An isoleucine in a surface loop, with a leucine beside it, formed the most distinctive feature of this site on aminodeoxychorismate/anthranilate synthase component II from Flavobacteriales. The sequence used may be just one domain of that protein.

Target sequence: MKSKNIKVVVIDNYDSFTFNLVHYLESLSADVKVIRKDQVEEKHFDNIKHILISPGPGHPNEYTYLDKIIYQYQNSHSILGICLGHQYLASYYGSTLYNLKKVRHGISSELRVVDHEGLFKNIPKKFKIGHYHSWNVKKLSNDLTETALNNNGLNMAFRHKRLNIFGVQFHPESILTEHGKEILKNWLLI

Starting minibinder, 83 residues: MSAAERRRRAFEAAYKVARARVEGRDPEPYWRELLEVEGSVVRGPVSEEQVRAVRAYPPEEREKLIERLGDMIADFAEAARRR

Structure prediction before any mutation:
Amino acid sequence: MKSKNIKVVVIDNYDSFTFNLVHYLESLSADVKVIRKDQVEEKHFDNIKHILISPGPGHPNEYTYLDKIIYQYQNSHSILGICLGHQYLASYYGSTLYNLKKVRHGISSELRVVDHEGLFKNIPKKFKIGHYHSWNVKKLSNDLTETALNNNGLNMAFRHKRLNIFGVQFHPESILTEHGKEILKNWLLI
Amino acid sequence: MSAAERRRRAFEAAYKVARARVEGRDPEPYWRELLEVEGSVVRGPVSEEQVRAVRAYPPEEREKLIERLGDMIADFAEAARRR
């Protein structure tokens, strides 16, 4: 069967929100294949251009076995990391992380966009987001550009300066996040 | 029925599902209404965790969240119909 939809591979890190993420992408007419992190093989990426790294539990240093996939596909694929995936990608490119002692699930905060290229094309400069994490980027590497931050100056998004690599610390699939659908739509078009 | 009219009716039903869930009322009549419009439904978006989160907001912000939840429910039903 010939597909006219944008094909996306979601690498599932056993996240409770993966269901909403997949359905949200499908509502944007994406053809989504979900692959558990334990079952990822290089052939899964041969006929697609979009790779999404889901949120997940634990520490981003537990995910370095994905380094081979990023190395191989970073120049040819559009890659988005959400929450844990954002932290992993930031770390892969040389950023440092730190632990947040006060962050709790379900807390809303305001995000400020500082670079509208890519994910934030036609997105308002300020909007509400849901927070669901205990680790955050401390210092972005020189290969990454900060594209959004919160009221406390914490990094909330980045893009790679040269590659189609993006990260968001917040959850675009959450009902607590304004404009999440449009942000995902923007990514699918890159 | 036009695509625009189908979307309007789907959103109206989905919004009533979302509101009923947040307010603690029976959503089943509105799920049936959505099913009649789209031929399929996806119930996952209306988790107890999400309902609780919406209820924690002030009334003005809560209304916006109910609308977003309704839009999500409608989008998922449409996607499921096309599968």

All structures and outcomes described here came from computation, and none was measured in an experiment.

That isoleucine was the target's I175, and the leucine L176. The binder's third helix and the early part of its fourth gathered around them, while the rest of the fourth lay along the target helix carrying H23, Y24, E26 and S27. Each variant was compared with the parent sequence, the best design up to that point.

## Variant 1: L69E and A79P

In the binder's fourth helix, L69 grazed the target's I175, and A79 rested against its E26 and S27. Replacing them with glutamate and proline gave a poorer predicted binder, which could not be placed reliably on the target. A charge beside I175 and a proline within a helix were both plausible causes, but their effects could not be separated.

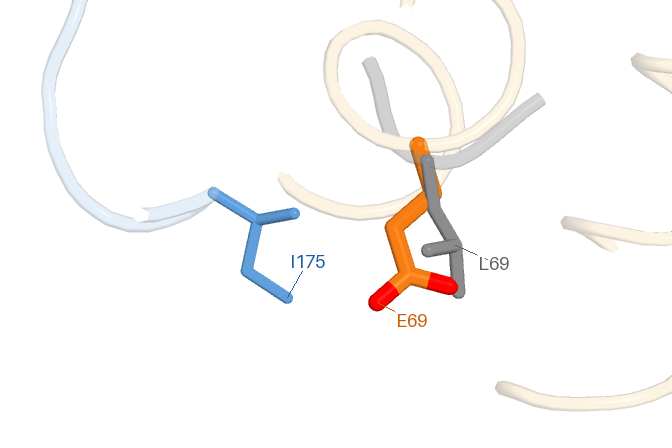
L69E near the target's I175, overlaid on the parent's pose, with the old side chain gray, the new one orange and target residues blue. Only one of the repeated predictions is pictured each time, with dashes for its possible hydrogen bonds; the text counts only contacts that most of the models share.

## Variant 2: E61T

E61, also in the fourth helix, formed a salt bridge with the target's K128. The predicted effect of threonine was negative, and no dependable complex emerged. Short and uncharged, it probably could not stand in for the ion pair.

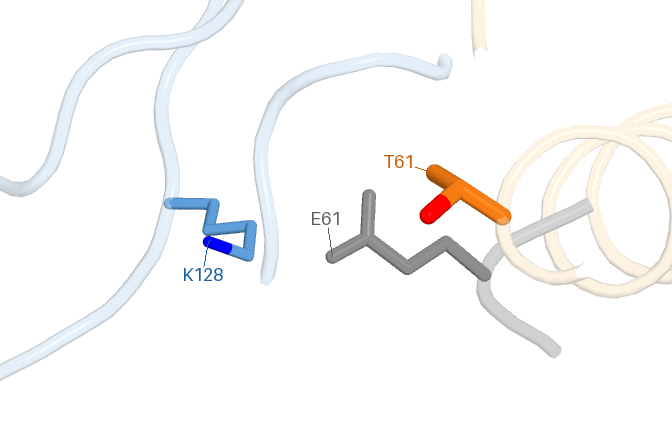
E61T beside the target's K128.

## Variant 3: F76H

Farther along that helix, the ring of F76 lay against the target's H23 and Y24. Histidine was expected to hurt, and it left the binding mode uncertain. Its smaller, more polar ring presumably covered this surface less well.

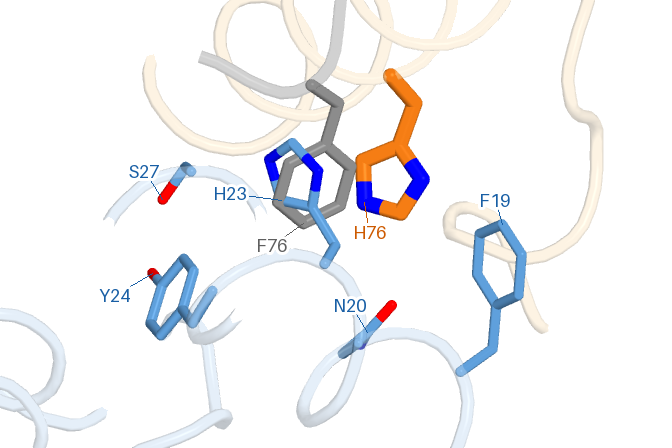
F76H with the target's N20, H23 and Y24.

## Variant 4: Q50E

Q50, in the binder's third helix, leaned on the target's I175. Glutamate made a better predicted binder, and this became the parent sequence.

E50 itself only brushed the target's Y132, so its own contacts did not explain the gain. Elsewhere, the binder's P45 backbone hydrogen-bonded to the target's N20, and V46 and L65 reached I175, while Y57 left L176. The binder may have settled slightly differently on the site.

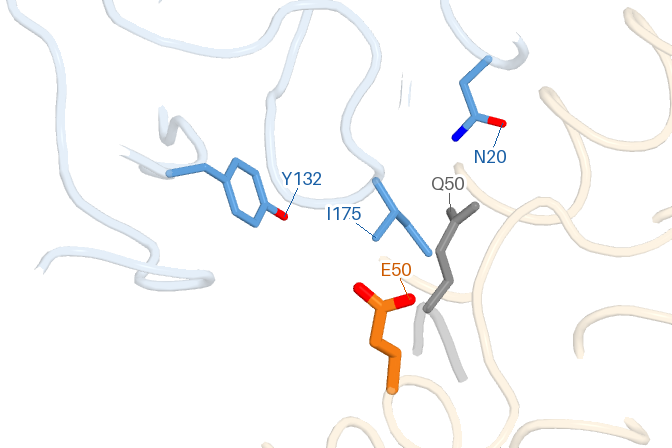
Q50E among the target's N20, Y132 and I175.

## Variant 5: E50M

Methionine next replaced the binder's E50, which had only that light contact with the target's Y132. The predicted effect was negative, with no trustworthy placement of the binder. This suggested that the carboxylate mattered more than its sparse contacts implied.

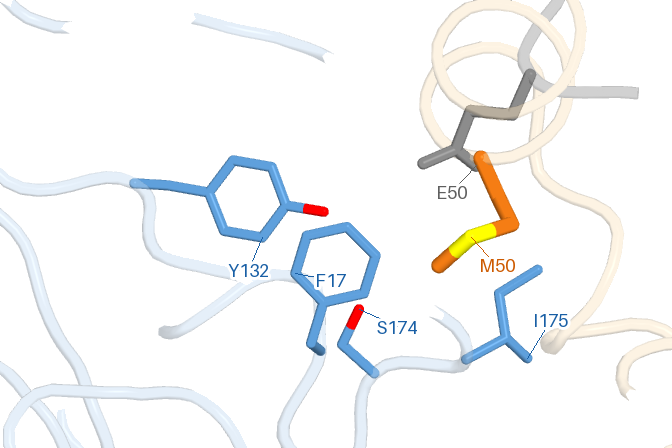
E50M near the target's F17, Y132, S174 and I175.

## Variant 6: F76V

In this parent, the binder's F76 spanned the target's N20, H23 and Y24. With valine, the design was a poorer predicted binder.

V76 reached only H23, and the neighboring D75 and A79 lost contact with the target's S27 and E26, respectively. The binder's L65 also left I175, although E50 gained contact there and a hydrogen bond to S174. Taken with the histidine result, this implied that position 76 needed both bulk and nonpolar character.

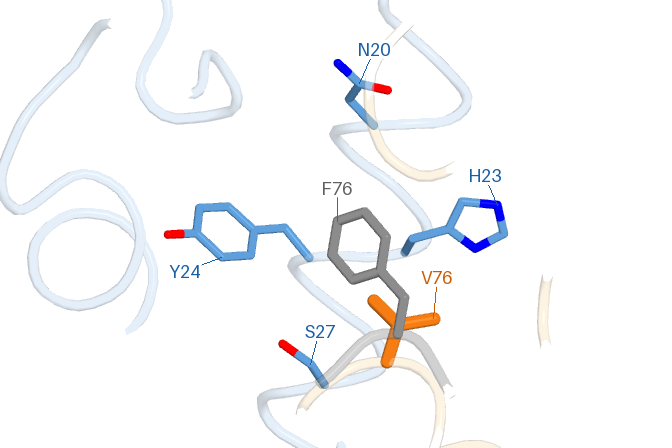
F76V facing the target's N20, H23, Y24 and S27.

## Variant 7: P45A and S47V

In the loop before the binder's third helix, P45 made a backbone hydrogen bond to the target's N20, and S47 had no lasting contact. Alanine and valine together were expected to help, and both were carried forward.

V47 now lay against the target's F17, while A45 just skimmed F19 and N20. The binder's E50 also met F17 and hydrogen-bonded to S174, although V46 and L65 left I175, and D75 left S27. Covering the aromatic ring of F17 was a plausible benefit, but neither replacement was tested alone.

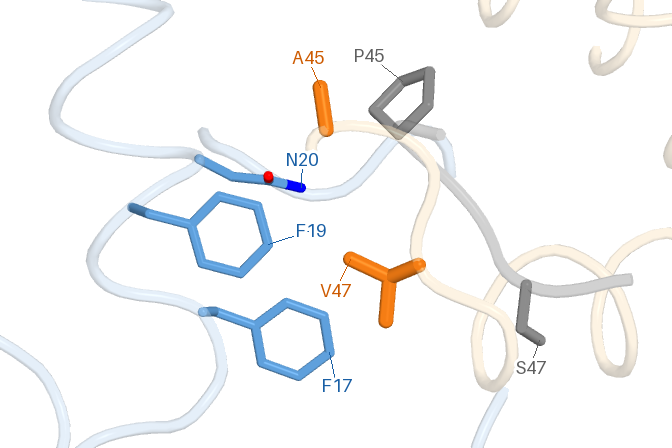
P45A and S47V by the target's F17, F19 and N20.

## Variant 8: R68E and D75L

Both positions lay in the binder's fourth helix. R68 rested on the target's I175 and E178, hydrogen-bonding to the backbone of the former and forming a salt bridge with the latter, while D75 paired with the target's K181. The predicted effect of the two replacements was strongly negative.

E68 kept only a glancing contact with I175, and the binder's V54 lost that residue. L75 found the target's Y24 and S27, but could not replace the salt bridge. Losing both ion pairs and placing an acid near E178 probably outweighed the new packing, in unknown shares.

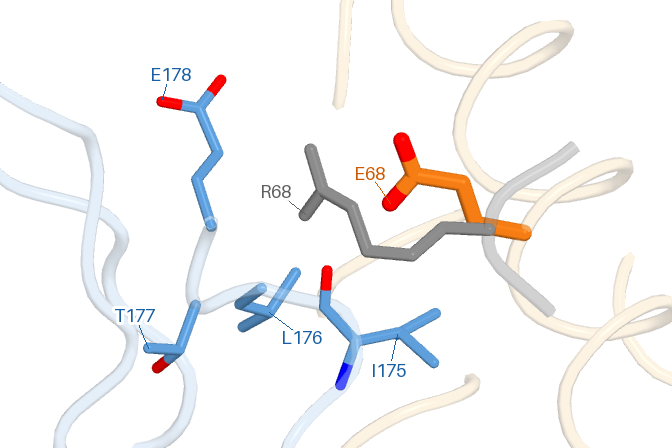
R68E alongside the target's I175, L176, T177 and E178.

## Variant 9: E49Q and E50M

In the third helix, E49 hydrogen-bonded to the target's H105. By now E50 was well embedded, touching the target's F17, S174 and I175 and hydrogen-bonding to Y132, S174 and the I175 backbone. Glutamine and methionine made a far poorer predicted binder, with no credible docked structure. Methionine could not reproduce that polar network and had already hurt alone, making it the likelier cause.

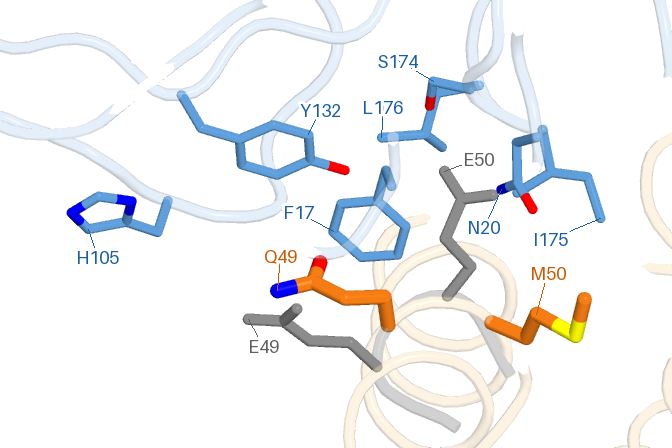
E49Q and E50M with the target's F17, H105, Y132, S174 and I175.

## Variant 10: E50P and L65V

Here proline replaced the binder's E50, with its network around the target's S174, and valine replaced L65, which met the target's L176 from the fourth helix. The pair was expected to hurt badly, and the complex could not be modelled with confidence. Proline lacked the carboxylate and may have strained the third helix, while the shorter valine may have added to the loss.

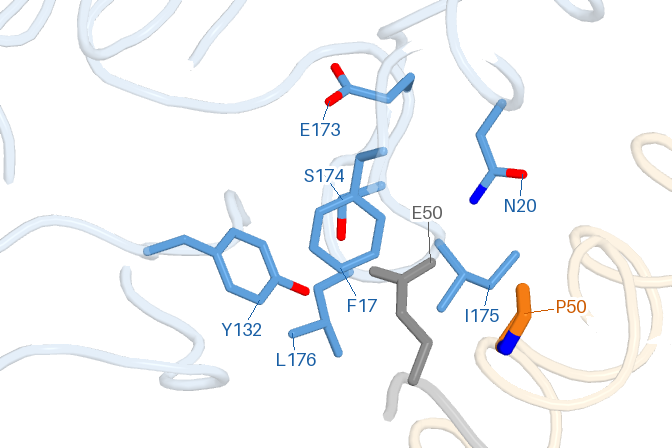
E50P near the target's F17, Y132, S174 and I175.

## Variant 11: R83T

The binder's last residue, R83, formed a salt bridge with the target's E26. The predicted effect of threonine was neutral, and the parent sequence was kept. T83 made no persistent contact, so this ion pair, at a probably mobile chain end, seemed to contribute little.

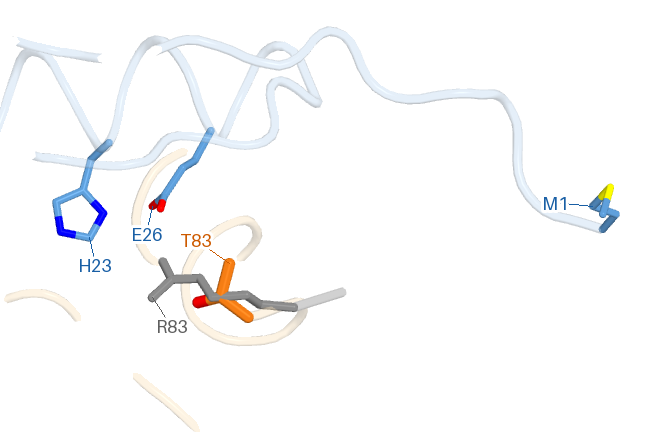
R83T near the target's H23 and E26.

## Variant 12: V47T and E50D

The binder's V47 covered the target's F17, and E50 held its hydrogen bonds to Y132, S174 and the I175 backbone. Threonine and aspartate yielded a poorer predicted binder.

T47 lost F17, and D50 retained only packing against I175. The binder's V54 and L65 also parted from I175 and L176, respectively. Both replacements were chemically modest, but together they appeared to loosen the fit.

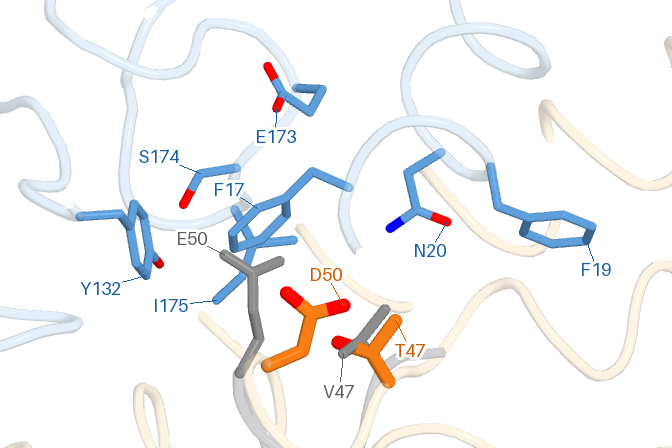
V47T and E50D with the target's F17, Y132, S174 and I175.

## Variant 13: E50D

This variant shortened the binder's E50 to aspartate on its own, at the same junction of the target's F17, Y132, S174 and I175. The predicted effect was negative.

D50 still hydrogen-bonded to Y132 and S174 and touched I175, but it lost F17 and the bond to the I175 backbone. The binder's L65 again left L176. Charge alone was apparently insufficient, and glutamate's extra methylene probably supplied the necessary reach.

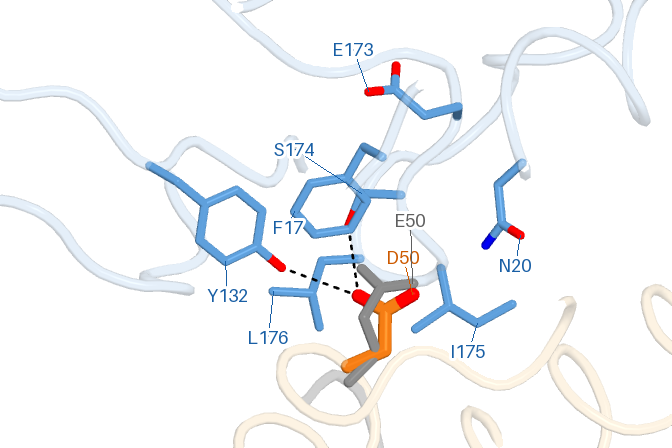
E50D among the target's F17, Y132, S174 and I175.

## Variant 14: Y57S and R68Y

Y57, in the loop after the binder's third helix, lay against the target's L176 and hydrogen-bonded to the S108 backbone. R68 engaged the target's I175 and E178. With serine and tyrosine in their places, the design was a much poorer predicted binder, and its position on the target was unresolved.

Serine presumably uncovered L176, and tyrosine could not form a salt bridge with E178. Both variants that removed R68 suffered heavily, though each carried a second replacement.

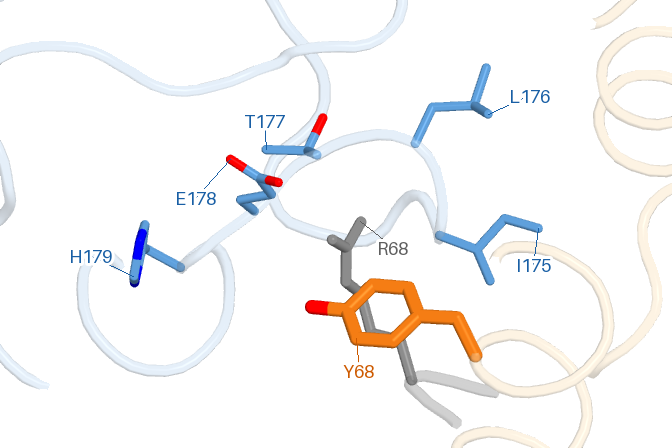
R68Y beside the target's I175, L176, T177 and E178.

## Variant 15: V47K and E49Q

The binder's V47 touched the target's F17, and E49 hydrogen-bonded to its H105. The predicted effect of lysine and glutamine was positive, and the variant became the parent sequence.

K47 kept the F17 contact and added a hydrogen bond to the target's S16 backbone. Q49 gave up H105 and only grazed F17 and Y132, and the binder's V54 left I175. Lysine may have suited the spot because its aliphatic stem could lie along the ring while its amine reached a carbonyl, although its contribution was not isolated. The result also supported E50M as the main liability in variant 9.

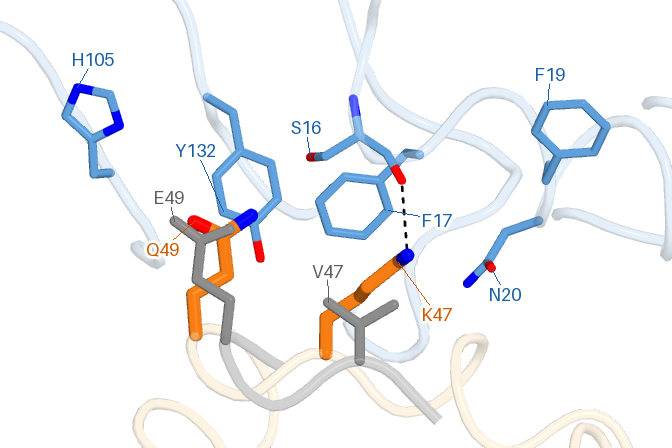
V47K and E49Q with the target's S16, F17, H105 and Y132.

## Variant 16: M72K

M72, in the binder's fourth helix, rested against the target's Y24. Lysine was expected to hurt greatly.

K72 kept Y24 and gained a hydrogen bond to the target's N20. However, the binder's A45 lost the backbone bond to N20 that it made in this parent, and E50 lost packing against F17 and S174. The amine may have competed for N20, and partly burying a charge was probably costly as well.

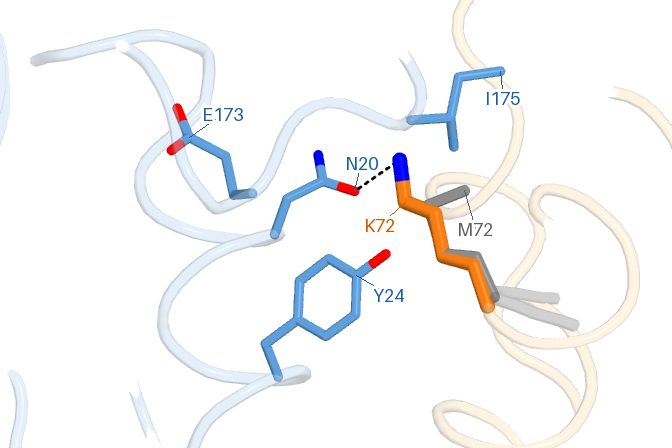
M72K near the target's N20, Y24 and I175.

## What the target wanted

The best design was variant 15, which carried P45A, S47K, E49Q and Q50E relative to the start. It was a far better predicted binder than the starting design, with a confidently modelled interface.

Final sequence: MSAAERRRRAFEAAYKVARARVEGRDPEPYWRELLEVEGSVVRGAVKEQEVRAVRAYPPEEREKLIERLGDMIADFAEAARRR

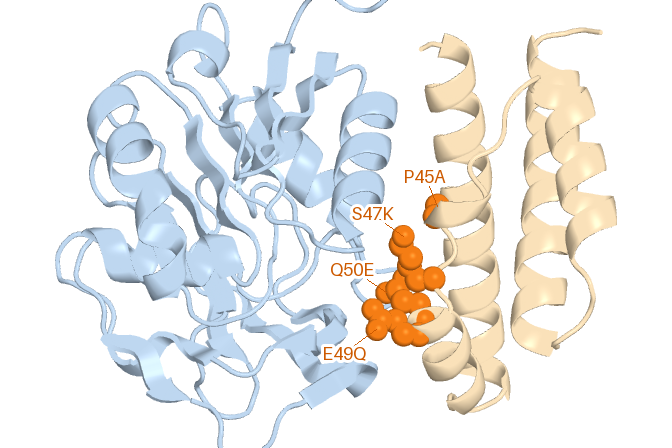
The final complex, with the target pale blue, the binder pale orange and side chains that differ from the start as orange spheres.

The predictions favored glutamate at binder position 50, long enough to touch the target's F17 while hydrogen-bonding to S174 and the I175 backbone. At position 47 they favored a side chain that covered F17, with lysine also reaching the S16 backbone. Against the target helix, they preferred an uncharged methionine at 72 beside Y24 and a large nonpolar ring at 76 across N20, H23 and Y24.

The binder's E61 was best kept paired with the target's K128. Evidence from double replacements, and therefore less certain, supported keeping R68 at I175 and E178, D75 at K181, and the nonpolar bulk of Y57, L65 and L69 around I175 and L176. The binder's contacts from positions 49 and 83 appeared dispensable.

The predictions disfavored shortening E50 or removing its carboxylate, shrinking F76, and putting lysine at 72. Variants that placed proline within an interface helix or an acid beside E178 also fared poorly, though always alongside another replacement.